Interviewer: The target is a MarR family DNA-binding transcriptional regulator from Romboutsia: MEFELVNRYKTEINKDFRKYAESVLKEYGFTVANLKYLFIIERNQGINLNEIATELNIDKAMVTRGIKKLVDLGYVNKNQDENDTRAYKLTLSDKGNQILNSLRGIFKEWFDKVTHDFSDEERTIYIKLMKKVYENRVYKS

The starting nanobody, numbered sequentially along its chain, is: QLQLVESGGGLVQAGGSMRLSCAASRNVSFMSMGWHRQAPGKQRELVAKIVLDLPLYADSVKGRFTISRDNTKNTVYLQMNSLKVEDTAVYYCAALDFFELQRYWGQGTQVTVSS

A model of the two together, with the target as the first chain:
Amino acid sequence: MEFELVNRYKTEINKDFRKYAESVLKEYGFTVANLKYLFIIERNQGINLNEIATELNIDKAMVTRGIKKLVDLGYVNKNQDENDTRAYKLTLSDKGNQILNSLRGIFKEWFDKVTHDFSDEERTIYIKLMKKVYENRVYKS
Amino acid sequence: QLQLVESGGGLVQAGGSMRLSCAASRNVSFMSMGWHRQAPGKQRELVAKIVLDLPLYADSVKGRFTISRDNTKNTVYLQMNSLKVEDTAVYYCAALDFFELQRYWGQGTQVTVSS
Repeated sequence: MEFELVNRYKTEINKDFRKYAESVLKEYGFTVANLKYLFIIERNQGINLNEIATELNIDKAMVTRGIKKLVDLGYVNKNQDENDTRAYKLTLSDKGNQILNSLRGIFKEWFDKVTHDFSDEERTIYIKLMKKVYENRVYKS
Repeated sequence: QLQLVESGGGLVQAGGSMRLSCAASRNVSFMSMGWHRQAPGKQRELVAKIVLDLPLYADSVKGRFTISRDNTKNTVYLQMNSLKVEDTAVYYCAALDFFELQRYWGQGTQVTVSS
């Protein structure tokens, strides 16, 4: 019973955040799916398309289309690899870094809103417990 | 409810500058704020929008117009430089509240650019 209630809350909370995040990202012309590409490039400047497809375990054609959109919007730089002319190195543009920083702030606003009635102690405990659950996840990558 | 009130419009010669202001009745810090315009006989079109500190512009105004916001005053600005006769329109302040999924409009302010 407690598990079913926790699972229901998690599902509904995820839907709420997803709706919020999609409306925000629409203002900048890309989807939540595209956001994963920005984060992986941020962590791995110079990553190529094959590495992204492997890291995310998705079809390379999907990665290619998503990255092309981000390049066209000016968020990602695509440079030919000097050592392998068949490969491209991907980096974030200044605009790409700016959008990620802005999105972090806007997503934090959602978190602040759904936790608005937490005391400082409740907020600390909530985050601590979420971290424990995250660190105990069964499938870590 | 959100109320948006535009000010700063008027008559200006081509090549001149003008600054529009939009005062919001409540905190708009985390909304998409923007300016749209409607020339006589034309559809309303986006001019500029800003979410936090990231602006986006229509191609027709890039390099000439700058959108900014002052969150301490709940105010959004549009600085318009190098004005052209084609910029003549009613300019509307707009806001999108991401929580309500509701778009709000001001009543508009007239900008007239004479040659």

Designer: Every structure and binding outcome here is computed rather than measured.

Interviewer: The first design puts leucine in place of the nanobody's Val51, which touches target Tyr28 and Ile106, and tryptophan in place of Phe98, which lies against target Tyr20, Ser23, Val24 and Glu27. Is it predicted to bind more tightly than its parent, the starting nanobody?

Designer: No, less tightly. No reliable bound arrangement emerges. Either side chain may fit poorly despite remaining hydrophobic.

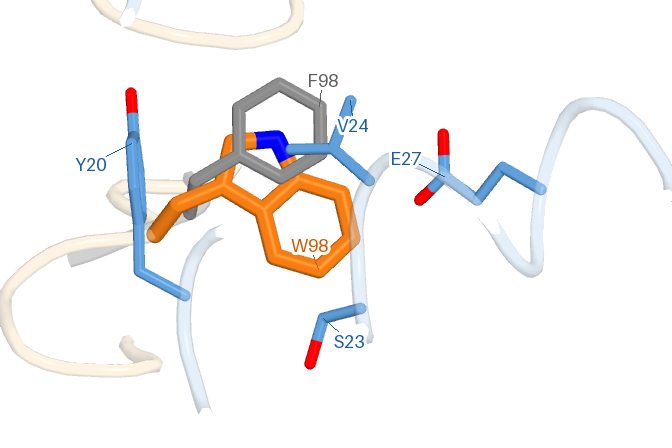
Tryptophan in place of Phe98 beside target Tyr20, Ser23, Val24 and Glu27, with the old side chain gray, the new one orange and target residues blue. In every panel, a dashed line is a polar contact in that particular model; some don't hold up in repeat predictions, and the text doesn't count them.

Interviewer: What is expected from histidine in place of Phe30, which touches target Glu109, and lysine in place of Leu54, which touches target Tyr28 and Ile99?

Designer: Probably diminished binding. The new contacts are uncertain, but both substitutions make hydrophobic positions more polar, which may weaken packing.

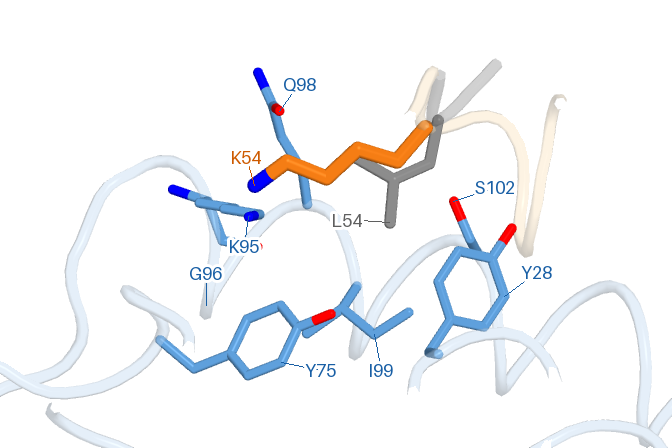
Lysine in place of Leu54, overlaid on the parent's pose near target Tyr28, Gln98 and Ile99.

Interviewer: Binder Ser32 hydrogen-bonds to target Glu27, and binder Leu101 rests against target Lys19. Does aspartate in place of each reduce predicted affinity?

Designer: Yes, it reduces it. The geometry is unresolved, though Asp32 could be repelled by the target's negatively charged Glu27.

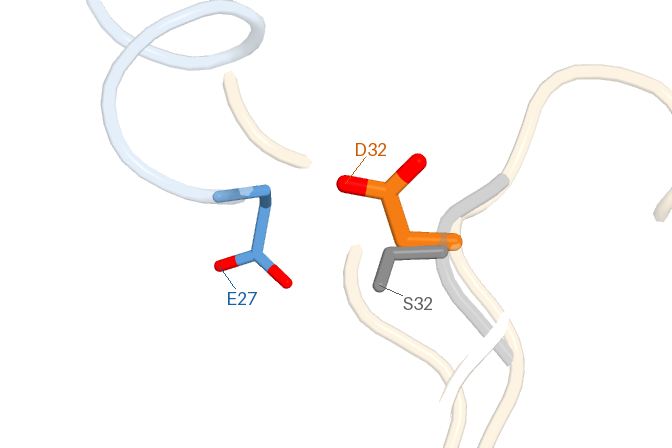
Aspartate in place of Ser32, overlaid on the parent's pose near target Glu27.

Interviewer: Take tryptophan in place of Phe98, at the target patch around Tyr20, with tyrosine in place of Arg103, which forms a salt bridge with target Glu27. Is modelled binding tighter than the parent's?

Designer: No, weaker, with no dependable placement. Tyrosine cannot supply the bridge's positive charge, and tryptophan may be too large.

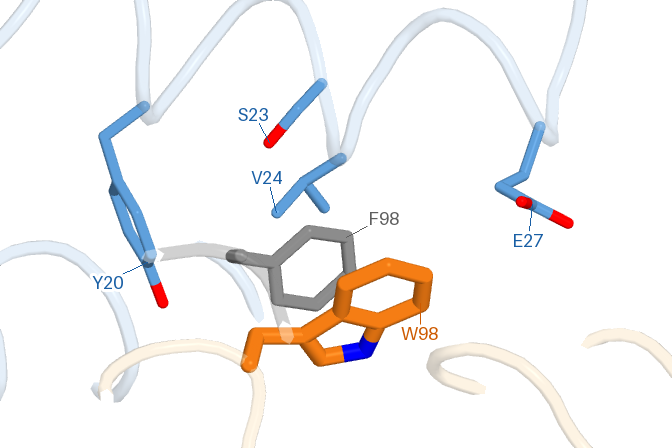
Tryptophan in place of Phe98, with target Tyr20, Ser23, Val24 and Glu27.

Interviewer: What should we expect from tyrosine in place of both Val51, next to target Tyr28 and Ile106, and Leu101, next to target Lys19?

Designer: Probably diminished binding. Bulky rings may crowd these sites, but the complex is too uncertain to show that.

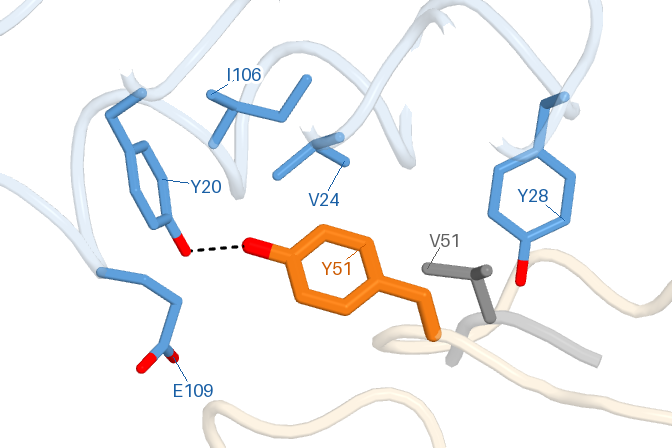
Tyrosine in place of Val51, with target Val24, Tyr28 and Ile106.

Interviewer: Consider isoleucine in place of Val51, whose backbone hydrogen-bonds to target Tyr28, and methionine in place of Leu56, which only grazes target Glu27 and Tyr28. Does predicted affinity fall?

Designer: No, it rises, and this design becomes the parent. Ile51 loses that hydrogen bond but packs against target Glu27 as well as Tyr28 and Ile106, while Met56 settles against Tyr28. Binder Lys49 and Leu54 gain packing with target Glu27 and Ser102, respectively. Together, the substitutions may help the CDR2 loop fill the surface better.

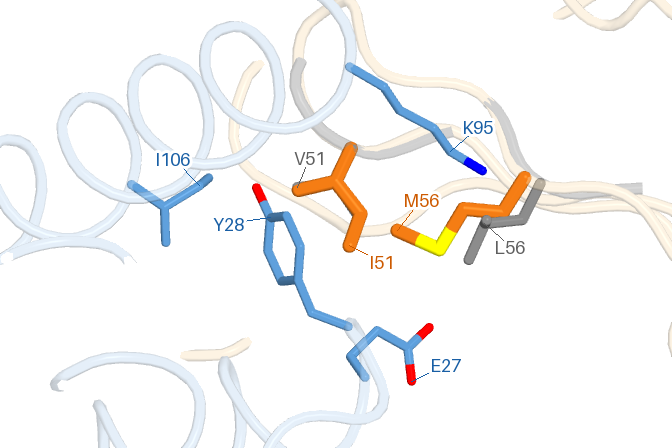
Isoleucine in place of Val51 and methionine in place of Leu56, with target Glu27, Tyr28 and Ile106.

Interviewer: Now histidine goes in place of Ser32, a partner of target Glu27, and glutamine in place of Leu52, which covers target Gly105 and Ile106. Is binding predicted to be tighter?

Designer: No, far weaker, and the nanobody cannot be placed reliably. Histidine may crowd the serine's site, while glutamine may be too polar for the target's isoleucine.

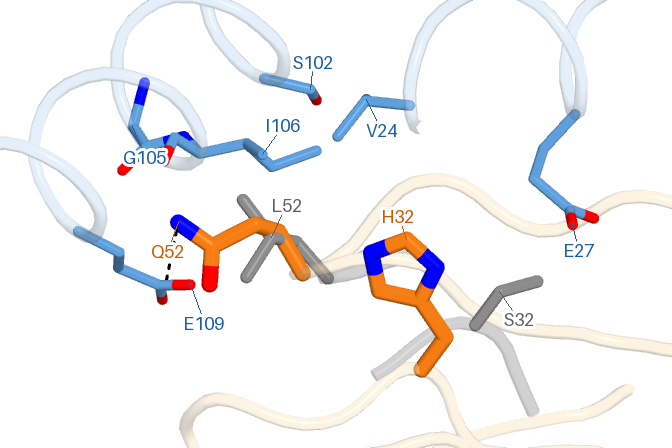
Histidine in place of Ser32 and glutamine in place of Leu52, with target Glu27, Gly105 and Ile106.

Interviewer: What is expected of glycine in place of Asp53, which has no consistent target contact, and valine in place of Leu54, which meets target Tyr28, Ile99 and Ser102?

Designer: Probably improved binding, so both carry forward. Gly53 makes no steady contact either, and Val54 trades target Tyr28 for Gln98. Binder Phe30 now reaches target Ile106, and Ile51 gains a backbone hydrogen bond to target Ser102. A flexible glycine and a shorter neighbour may let the loop sit closer.

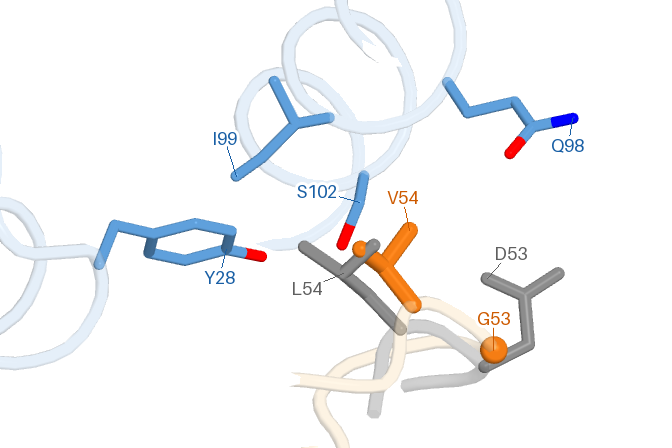
Glycine in place of Asp53 and valine in place of Leu54, with target Tyr28, Gln98, Ile99 and Ser102.

Interviewer: Does predicted affinity drop with arginine in place of Ser29, which lacks a steady target contact, and isoleucine in place of Leu101, which touches target Lys19?

Designer: No, it stays about the same, and the parent is kept. Arg29 finds no lasting partner. Ile101 touches target Ser23 as well as Lys19, so an added contact need not mean a better design.

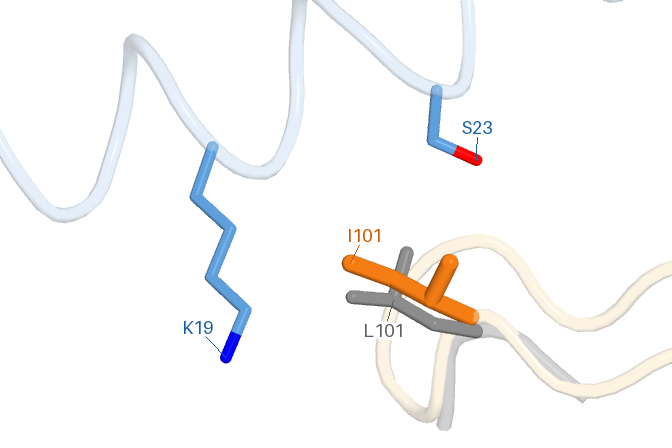
Isoleucine in place of Leu101, with target Lys19 and Ser23.

Interviewer: Suppose leucine goes in place of Ile51, against target Glu27, Tyr28 and Ile106, and tyrosine in place of Phe98, whose target patch now includes Ile106. Is computed binding tighter?

Designer: No, much weaker, without a trustworthy bound structure. Leucine branches differently and tyrosine adds a hydroxyl; either could upset a close fit.

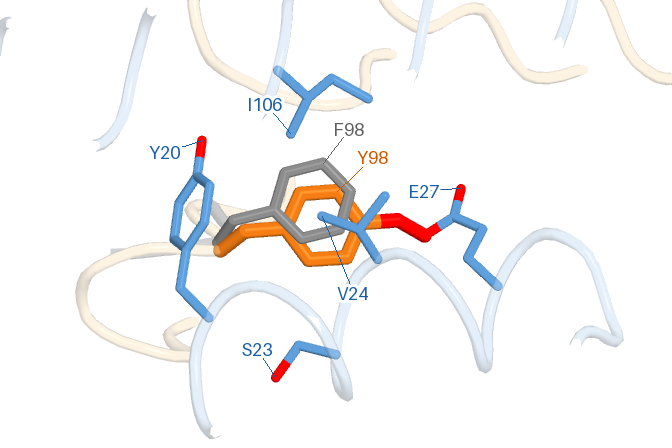
Tyrosine in place of Phe98, with target Tyr20, Val24, Glu27 and Ile106.

Interviewer: What is the expected outcome of glutamine in place of Val54, against target Gln98, Ile99 and Ser102, and asparagine in place of Met56, against target Tyr28?

Designer: Probably greatly diminished binding. The contacts are unresolved, but burying polar amides without hydrogen-bond partners could be costly.

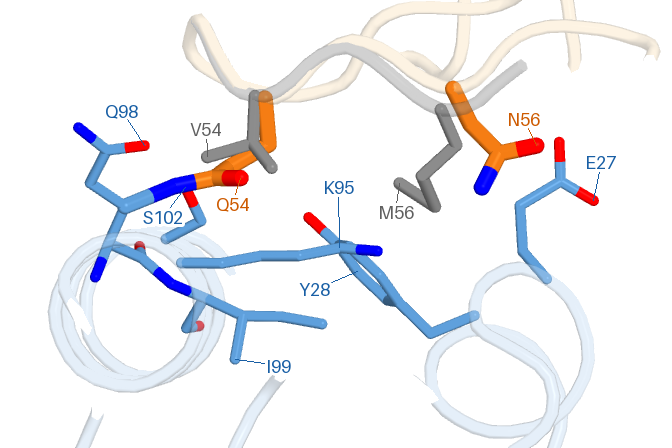
Glutamine in place of Val54 and asparagine in place of Met56, with target Tyr28, Gln98, Ile99 and Ser102.

Interviewer: Pair isoleucine in place of Leu101, beside target Lys19, with lysine in place of binder Gln102, which has no regular target contact. Does that reduce predicted affinity?

Designer: No, it raises it, and both substitutions join the parent. Ile101 again adds target Ser23, Lys102 has no steady partner, and binder Met56 eases away from target Tyr28. Since Ile101 brings no net gain alongside Arg29, lysine may contribute, but the contacts don't explain how.

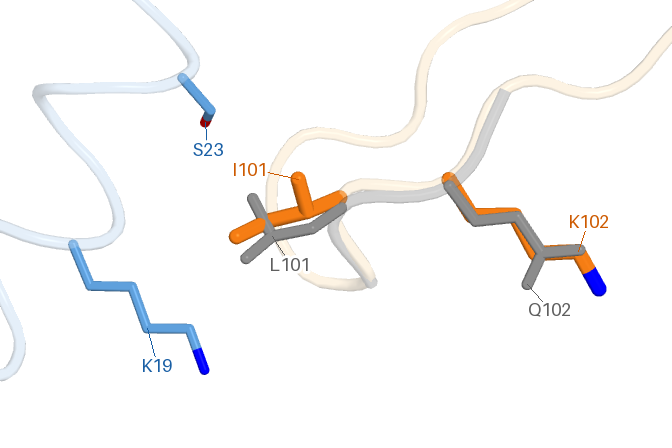
Isoleucine in place of Leu101 and lysine in place of Gln102, with target Lys19 and Ser23.

Interviewer: Binder Ile51 has its backbone bond to target Ser102, and Leu52 covers target Ser102, Gly105 and Ile106. With valine in place of each, is modelled binding tighter?

Designer: No, far weaker. Val51 loses target Ile106, and its backbone bond switches to Tyr28. Val52 keeps only target Ile106. Binder Val54 and Met56 gain target Tyr28, but Val54 loses target Ser102 and Phe98 loses target Ile106. The shorter side chains seem to loosen the hold on that helix.

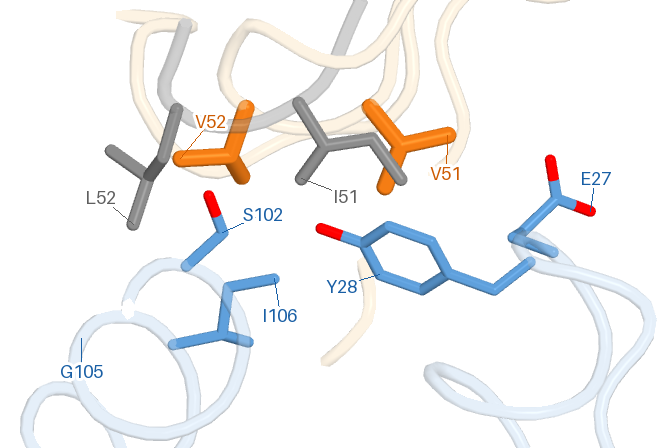
Valine in place of both Ile51 and Leu52, with target Tyr28, Ser102, Gly105 and Ile106.

Interviewer: What is expected from tyrosine in place of Val54, by target Gln98, Ile99 and Ser102, and tryptophan in place of Phe98, on the patch around target Val24?

Designer: Probably a large loss of binding. No convincing arrangement appears, and either larger side chain could overfill its site.

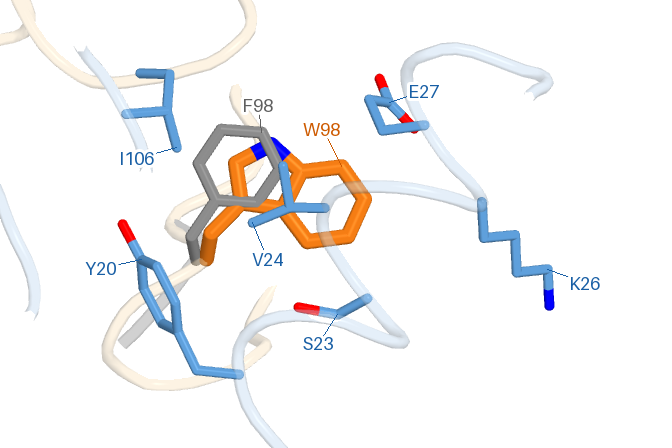
Tryptophan in place of Phe98, overlaid on the parent's pose near target Tyr20, Val24 and Ile106.

Interviewer: Does predicted affinity fall with arginine in place of Ser32, hydrogen-bonded to target Glu27, and glutamine in place of Met56, now just brushing target Glu27 and Tyr28?

Designer: Yes, sharply, and the placement is uncertain. Arginine's charge should suit glutamate, but designs with aspartate, histidine or arginine here all fare worse. Space may be limiting, though each carries another substitution.

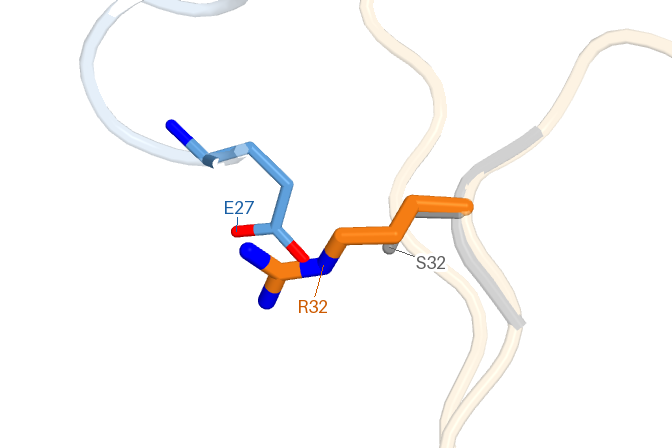
Arginine in place of Ser32, overlaid on the parent's pose near target Glu27.

Interviewer: Take tyrosine in place of Phe98, against target Tyr20, Val24 and their neighbours, and lysine in place of Ile101, against target Lys19 and Ser23. Is tighter binding predicted?

Designer: No, much weaker binding. Without a reliable structure, I can only infer repulsion from target Lys19 or a poorly accommodated hydroxyl.

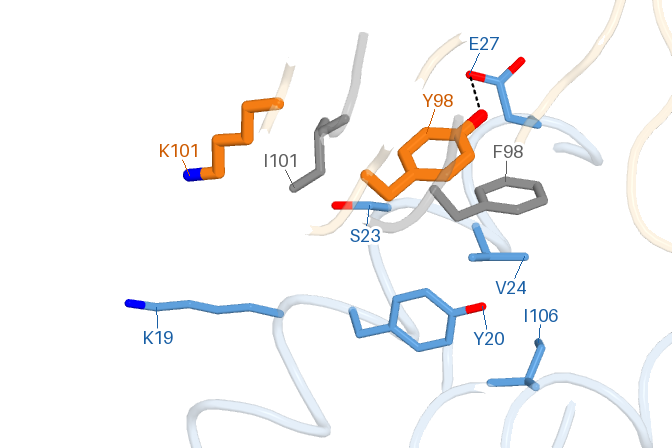
Tyrosine in place of Phe98 and lysine in place of Ile101, with target Lys19, Tyr20, Ser23 and Val24.

Interviewer: What should we expect from tyrosine in place of Lys49, which salt-bridges to target Glu27 and hydrogen-bonds to its backbone, and leucine in place of Ile51, against target Glu27, Tyr28 and Ile106?

Designer: Probably greatly diminished binding, with the new contacts unclear. Losing the positive charge could be responsible, as could leucine's shape.

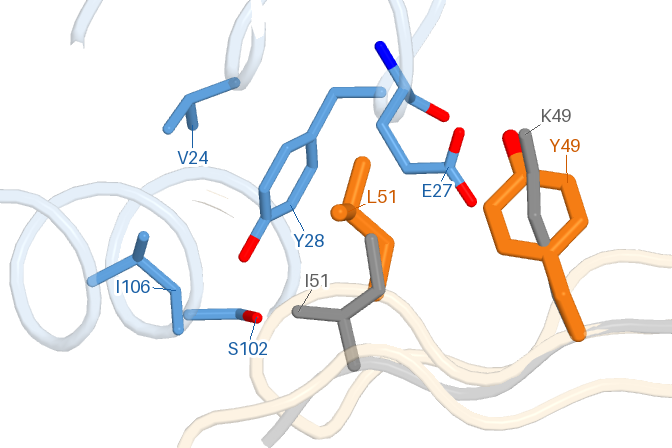
Tyrosine in place of Lys49 and leucine in place of Ile51, overlaid on the parent's pose near target Glu27, Tyr28 and Ile106.

Interviewer: Which design comes out best overall?

Designer: The one carrying Ile51, Gly53, Val54, Met56, Ile101 and Lys102. It is predicted to bind far better than the start, with moderate confidence in its interface. Its sequence is: QLQLVESGGGLVQAGGSMRLSCAASRNVSFMSMGWHRQAPGKQRELVAKIILGVPMYADSVKGRFTISRDNTKNTVYLQMNSLKVEDTAVYYCAALDFFEIKRYWGQGTQVTVSS

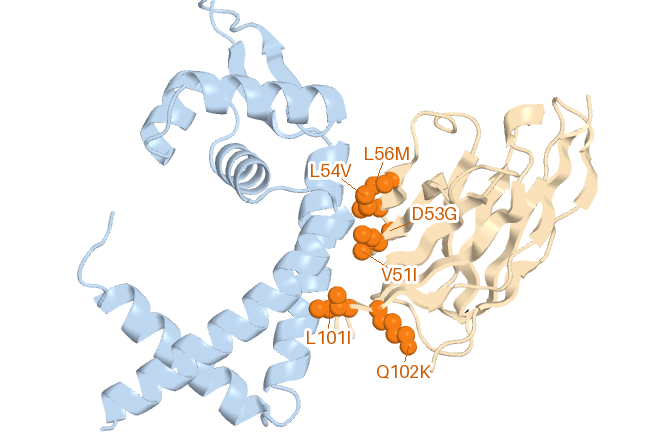
The whole final complex, with the target pale blue, the binder pale orange and side chains that differ from the start as orange spheres.

Interviewer: What does this target want from a binder?

Designer: The predictions favor polar partners for target Glu27 amid closely fitted hydrophobic packing. Binder Lys49 and Arg103 supply positive charges, little Ser32 supplies a hydrogen bond, and Leu96 packs alongside.

In CDR2, they favor binder Ile51 spanning target Tyr28 and Ile106, with Leu52 and Val54 along the target helix from Gln98 to Ile106 and glycine between them. In CDR3, Phe98 covers the patch around target Val24, Phe99 meets target Tyr20, Glu109, Trp110 and Lys113, and Ile101 meets target Lys19 and Ser23. Binder Phe30 adds packing against target Ile106 and Glu109.

Because substitutions come in pairs, individual preferences remain inferences. Still, the predictions argue against removing the binder's salt bridges, enlarging Ser32, putting leucine or tyrosine at position 51, shortening Leu52, replacing Phe98 with tryptophan or tyrosine, or placing polar side chains at 52, 54 and 101.